How does a small helical protein hold on to a surface that is oily in some places and charged in others? The site on this phosphoesterase from a Candidatus Bathyarchaeota archaeon mixes aromatic rings and leucines with acidic and basic side chains. A binder has to cover the greasy parts without stranding polar groups away from water.

The target sequence: MRIGILSDSHDNLVNIEKAVKTLNQFSIDLAIHLGDYIAPFSIRRIGELLKTRLIGVFGNNDGDKYLILSNAKTYGFEIYDSPYMLNIDGYSILAMHGYSSKEFTKSLIHSLCLSGKYDVIMYGHTHEVHIEKIGKSLIINPGEVFGYLSGNASIAVLDLDGLKTEIVKL

The starting design, an 84-residue minibinder that meets the site with two helices: MSQKEREEIYQKGLERVARKAKKLAKSDEDALGAVSAFRQMFWYIYEMGVPREEALARFVPKLPLQDLRDLMVEAMENVAKAMQ

Co-folded model of the target and the binder:
């Protein structure tokens, strides 16, 4: 099973379109969006172009949750409060956005790794690419689709067969 | 005007606001706040039909710096001209 992972799109429609077209080319089975969609523009553009289902979590800047959920329902997308636990192909996957500062978020991720409960921990919020294995946990931050804060726009593709991860620049 | 044409106007405004706000703001958080204000005002005015002066009154004063408030007024003026 192949999972497309994106985050922090902040309604940058050009980069959202690039991201979704790239995910479609990777023949993914599921998209996971880690939050900060920001408004229905992102959901509409993703829904018009994405060829797979999407599961998401809310980010800290997703203030109009009702509007986001209403638009997500149109495309059959499921968006939950962060954090959200997934079980896929026997792997335990924690999908989350992040909380407070970048430093606090990274400290929280490290503590979750030490729990030994998760095979994969996916997070956003920091706008920074992060791929690392700590104990049994694979950490994935796909970076930002927005592209403005880091100077780079990216997504991730995770192949559950061997837990192989690729960062794809947009 | 089509939805696609409206989205193109939105995207150009977003990019201009993002670049200028990054230079004007004292933090990335304030720059993202300006970007969010632009997006929300665009949505309220052009997708929800909220009167322009009401949307400006709601969002512009919440920005922390006068330069960001001025940028927002200018950005929404540029959008209004493009929508004509």

Every structure and effect described here is a model's prediction, plausible but not checked by measurement. Each candidate makes one or more replacements in the running best, initially the starting design.

Is the binder worse after E7D? No, it is predicted to bind about the same. Glu7, in the binder's first helix, lies against target Leu13 and forms salt bridges with Arg44 and Arg45. Aspartate keeps the charge on a shorter arm, but the model cannot place this candidate reliably, so the tie is uncertain and the starting design stays.

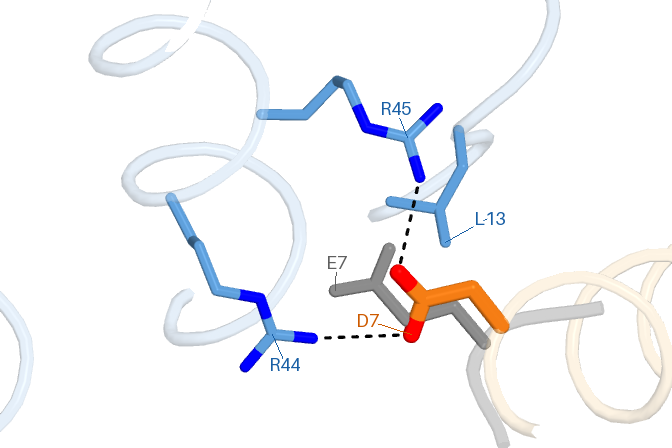
E7D beside target Leu13, Arg44 and Arg45, with the old side chain gray, the new one orange and target residues blue. Throughout, dashed lines are the polar contacts of just the one model drawn; a bond that most other predictions lack is treated as absent in the text.

Is there a binding penalty from E7Y/Q11L/A18S? Yes, the model predicts one, and offers no dependable pose. These first-helix replacements remove Glu7's charge, Gln11's hydrogen bonds to target Asn12 and the Leu13 backbone, and the nonpolar character of Ala18 beside target Phe146 and Tyr148. Any of them could matter.

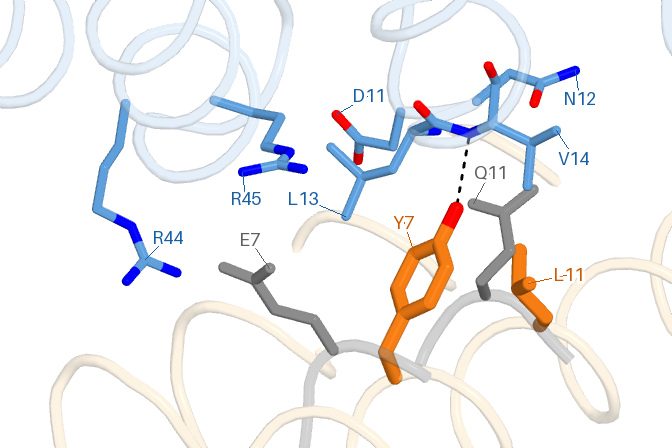
E7Y and Q11L near target Asn12, Leu13, Arg44 and Arg45.

Where does Q3R land relative to the running best? Above it in predicted binding. Near the start of the first helix, Gln3 only grazes target Arg44 and Glu48. Arginine rests against Arg44 and forms a salt bridge with Glu48, which apparently outweighs having two positive charges close together. Q3R is carried forward.

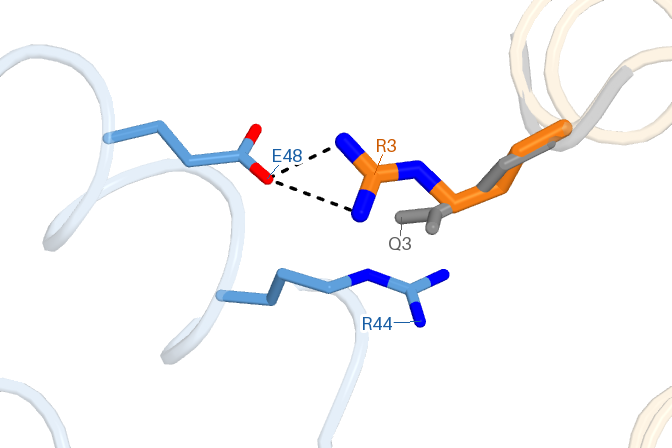
Q3R with target Arg44 and Glu48.

Does Y10F make binding tighter, looser or the same? About the same, by prediction. Binder Tyr10 hydrogen-bonds to the backbone of target Asp11 and leans on Leu13 and Phe41. Phenylalanine loses the bond but touches all three, suggesting that the hydroxyl adds little. Tyr10 stays.

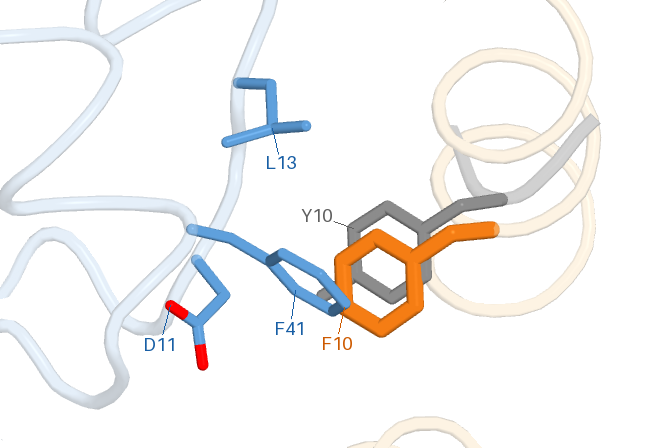
Y10F with target Asp11, Leu13 and Phe41.

Is the binder worse after E7D/A31F/P64A? No, it is predicted to bind better. In the second helix, Ala31 has no lasting target contact, whereas Phe31 nestles against target Phe146, Tyr148 and Leu149. Binder Asp7 keeps Leu13 and the Arg44 bridge but drops Arg45, and loop position 64 makes no steady contact either way. Binder Ala18 loses touch with Phe146, and Leu32 with Leu149. Covering that oily patch with a ring is a plausible source of the gain, though nothing isolates it. All three replacements are kept.

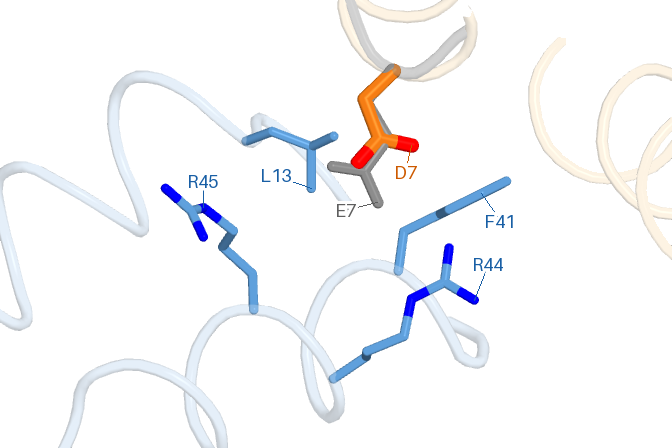
E7D with target Leu13, Phe41, Arg44 and Arg45.

Any binding penalty from K22E? Yes, a large one is predicted. Lys22, in the first helix, donates a hydrogen bond to the backbone of target Leu149. Glutamate cannot do this and makes no stable contact, which may explain the drop. The salt bridge from binder Asp28 to target Lys102 also disappears.

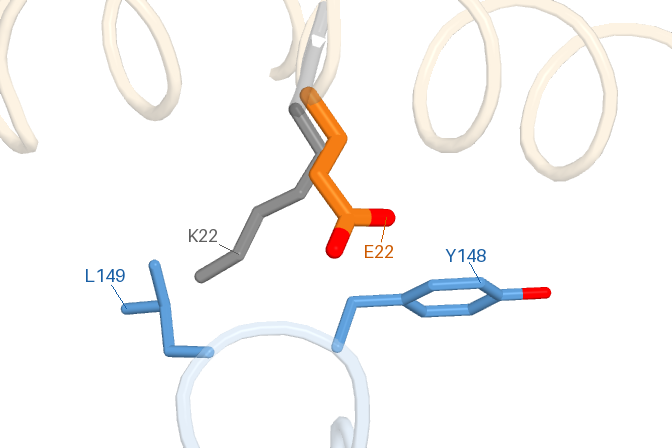
K22E near target Tyr148 and Leu149.

Where does Y10H/Q11E/E47V land? Far below the running best in predicted binding, with no trustworthy placement. The binder gives up Tyr10's larger ring against target Leu13 and Phe41, Gln11's hydrogen-bond-donating amide, and the salt bridge from second-helix Glu47 to target Arg44. The blame cannot be divided among them.

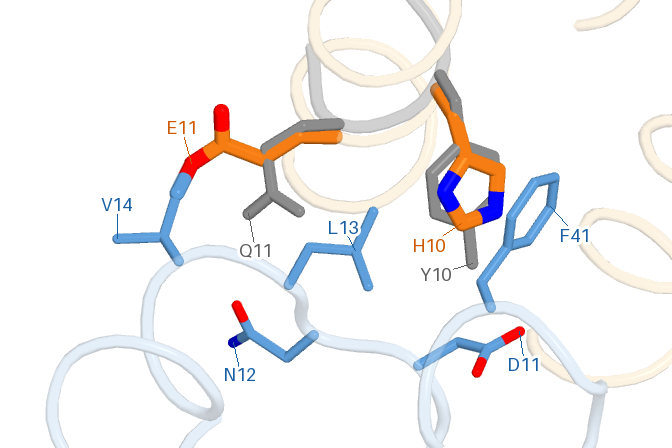
Y10H and Q11E near target Asp11, Asn12, Leu13 and Phe41.

Tighter, looser or the same with D28Y? Much looser, the model predicts. Asp28, early in the second helix, pairs with target Lys102 and touches Leu149. A tyrosine ring may be too bulky here, though without a settled pose that remains an inference.

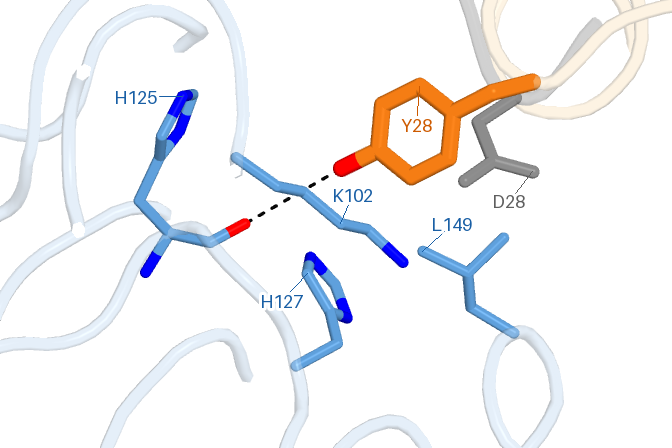
D28Y near target Lys102, His125, His127 and Leu149.

Is the binder worse after Q11T/A18E/R39Y? Yes, it is predicted to bind far worse, and its position becomes uncertain. Threonine shortens the binder's reach toward target Asn12, and glutamate puts a charge where Ala18 meets target Tyr148. In the second helix, tyrosine removes Arg39's salt bridge to target Asp11.

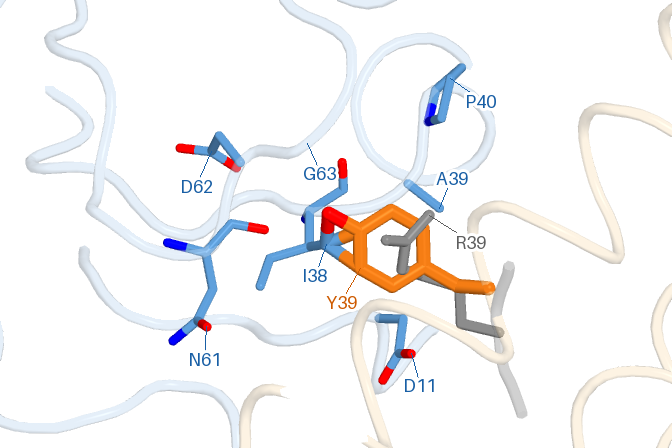
R39Y near target Asp11, Ile38, Ala39 and Asn61.

Any penalty from R39Y alone? Yes, predicted binding is weaker. Besides its salt bridge, binder Arg39 lies against target Asp11, Ile38 and Phe41. Tyrosine touches only target Ile38 and Ala39, and binder Arg3 loses its packing against Arg44. The stiff ring seems a poor fit that leaves Asp11 without its partner. The drop is smaller than with Q11T and A18E included, so that pair probably adds harm.

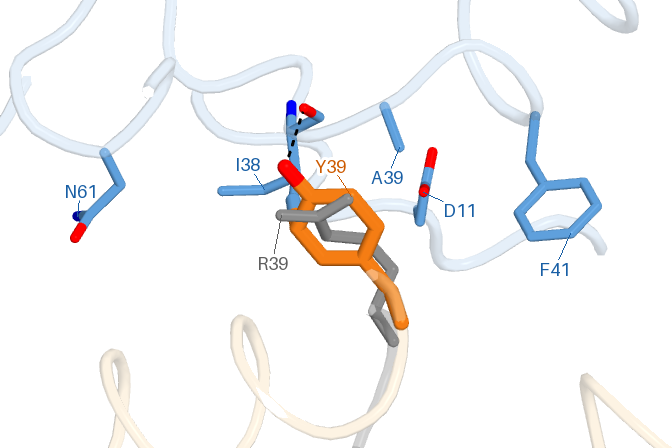
R39Y with target Asp11, Ile38, Ala39 and Phe41.

Where does L14N/A18N/L32P land? Far below the running best, by prediction, without a credible pose. Binder Leu14 and Ala18, which touch target Asn12 and Tyr148 respectively, both turn polar. Binder Leu32, which sits against target His10, His127 and Phe146, becomes a proline that could distort the second helix.

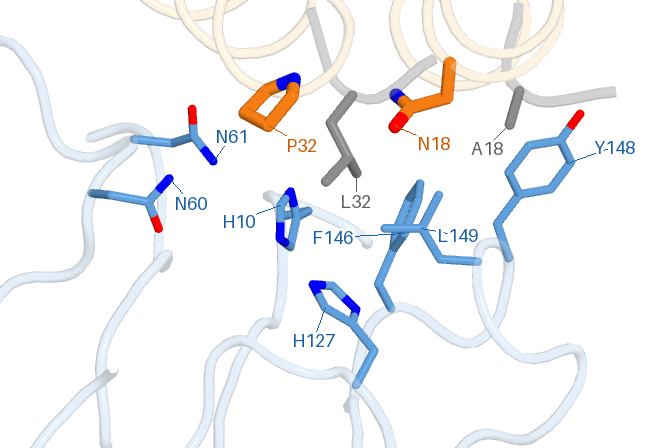
L32P and A18N near target His10, His127, Phe146 and Tyr148.

Is D7F/L14Q/R39M tighter, looser or the same? It is predicted to be much looser, and no clear binding arrangement emerges. The binder loses the charges that pair with target Arg44 and Asp11, while its Leu14 turns polar beside target Asn12. Their separate costs are unknown.

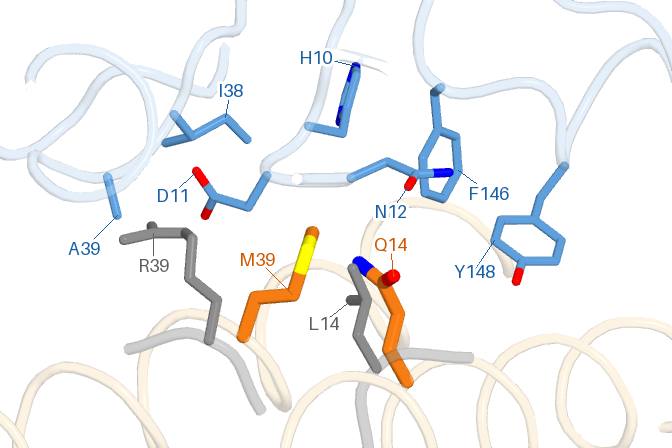
R39M and L14Q near target Asp11, Asn12 and Ile38.

Is the binder worse after Q11W/K22F/W43L? Yes, far worse in the prediction, which fails to settle on a pose. Aromatic rings displace the binder's Gln11 and Lys22, both of which hydrogen-bond to target backbone. Leucine also offers less surface than second-helix Trp43, which covers target Pro40, Phe41 and Leu67.

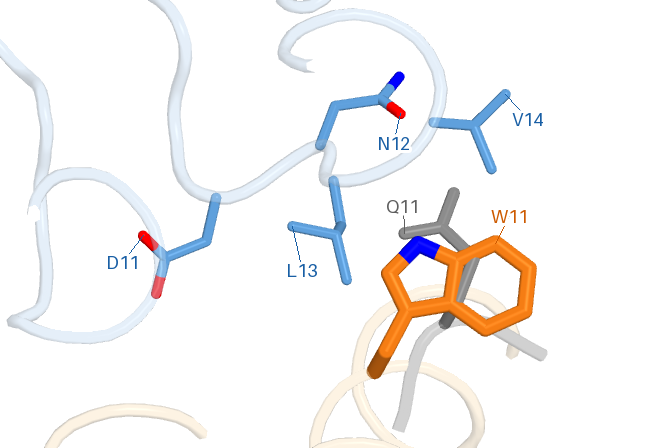
Q11W near target Asp11, Asn12, Leu13 and Val14.

Any binding penalty from F31W? Yes, the computed penalty is large. Binder Phe31 fits against target Phe146, Tyr148 and Leu149, but with tryptophan the model loses confidence in the placement. Perhaps the patch has room for one ring and not for two fused ones.

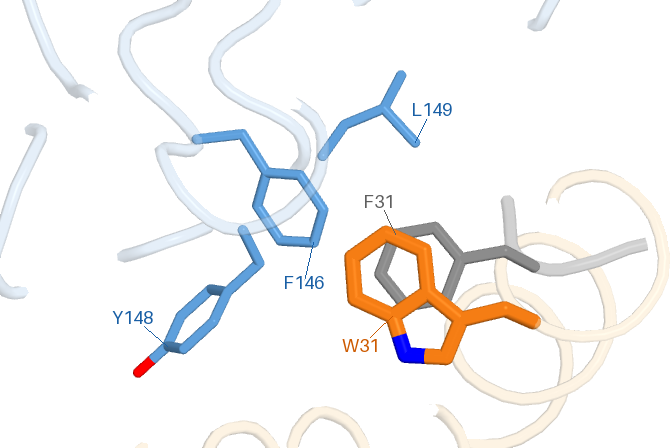
F31W with target Phe146, Tyr148 and Leu149.

Where does D28N land? On par with the running best in predicted binding. Asparagine keeps the contact with target Leu149 but gives up the Lys102 salt bridge, and binder Leu32 slips off target Phe146. Taken with D28Y, this suggests that size matters more than charge here. It also makes that bridge an unlikely explanation for K22E. Asp28 stays.

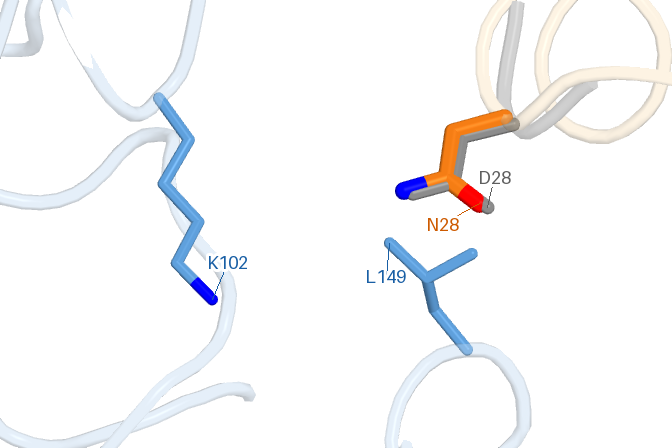
D28N with target Lys102 and Leu149.

Does R3W/F42W/W43H bind tighter, looser or the same? Looser, according to the model. None of the new side chains holds a steady target contact. Gone are Arg3's bridge to target Glu48, second-helix Phe42's contact with target Phe41, and Trp43's cover over target Pro40, Phe41 and Leu67. Binder Leu32 regains target Leu149, evidently too little to compensate.

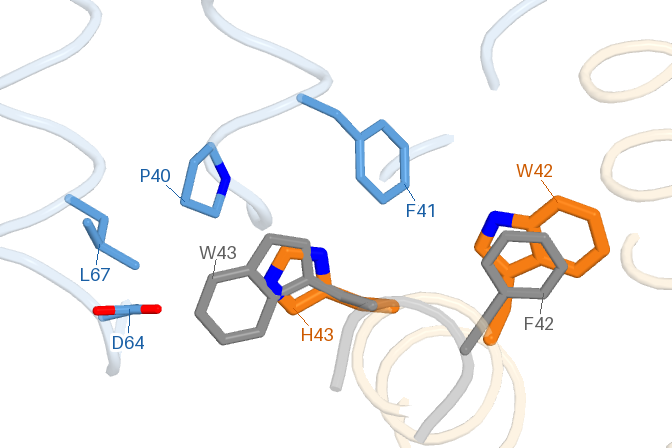
F42W and W43H near target Pro40, Phe41, Asp64 and Leu67.

Is the binder worse after R39S? No, it is predicted to bind far better. Serine trades arginine's salt bridge with target Asp11 for a hydrogen bond to it, and lets go of Ile38 and Phe41. Nearby, binder Gln40 now meets target Ile38, Trp43 reaches target Arg44, and Tyr44 hydrogen-bonds to target Asp64. A small polar side chain may let the second helix seat more closely while still satisfying Asp11, which would also fit tyrosine's poor showing. R39S is kept.

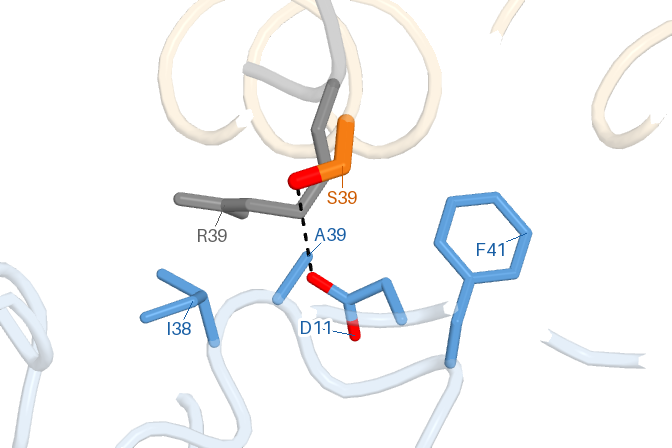
R39S with target Asp11, Ile38, Ala39 and Phe41.

That candidate is the best overall, carrying Q3R/E7D/A31F/R39S/P64A. It is predicted to bind far better than the starting design, and the model is confident of its interface.

The final sequence: MSRKERDEIYQKGLERVARKAKKLAKSDEDFLGAVSAFSQMFWYIYEMGVPREEALARFVPKLALQDLRDLMVEAMENVAKAMQ

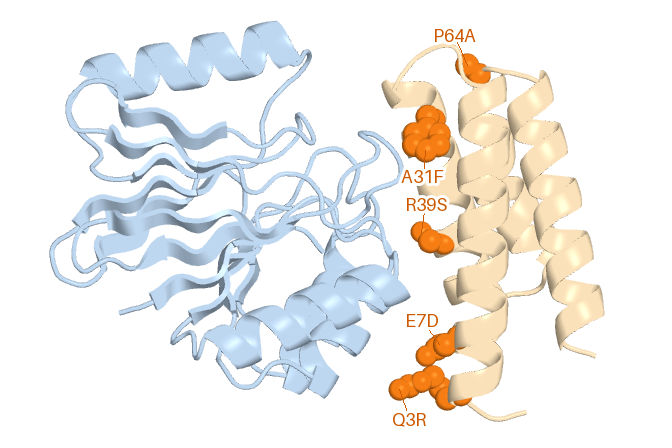
The final complex, with the target pale blue, the binder pale orange and side chains that differ from the start as orange spheres.

So what does this target want? Along the binder's first helix, the predictions favor arginine at 3 for target Glu48, an acid at 7 for target Arg44 and Arg45, tyrosine or phenylalanine at 10 against target Leu13 and Phe41, and lysine at 22 for the target's Leu149 backbone. Along the second, they favor a compact polar residue at 28, phenylalanine at 31 on the target's Phe146, Tyr148 and Leu149 patch, and serine at 39 for target Asp11.

The binder's hydrogen-bonding Gln11, nonpolar Leu14, Ala18 and Leu32, aromatic Phe42 and Trp43, and acidic Glu47 also look worth keeping, though they are only ever replaced in groups. The predictions disfavor an acid at binder position 22 and oversized rings, namely tyrosine at 28 or 39 and tryptophan at 31. At this site, a side chain that fits seems to count for more than an extra salt bridge.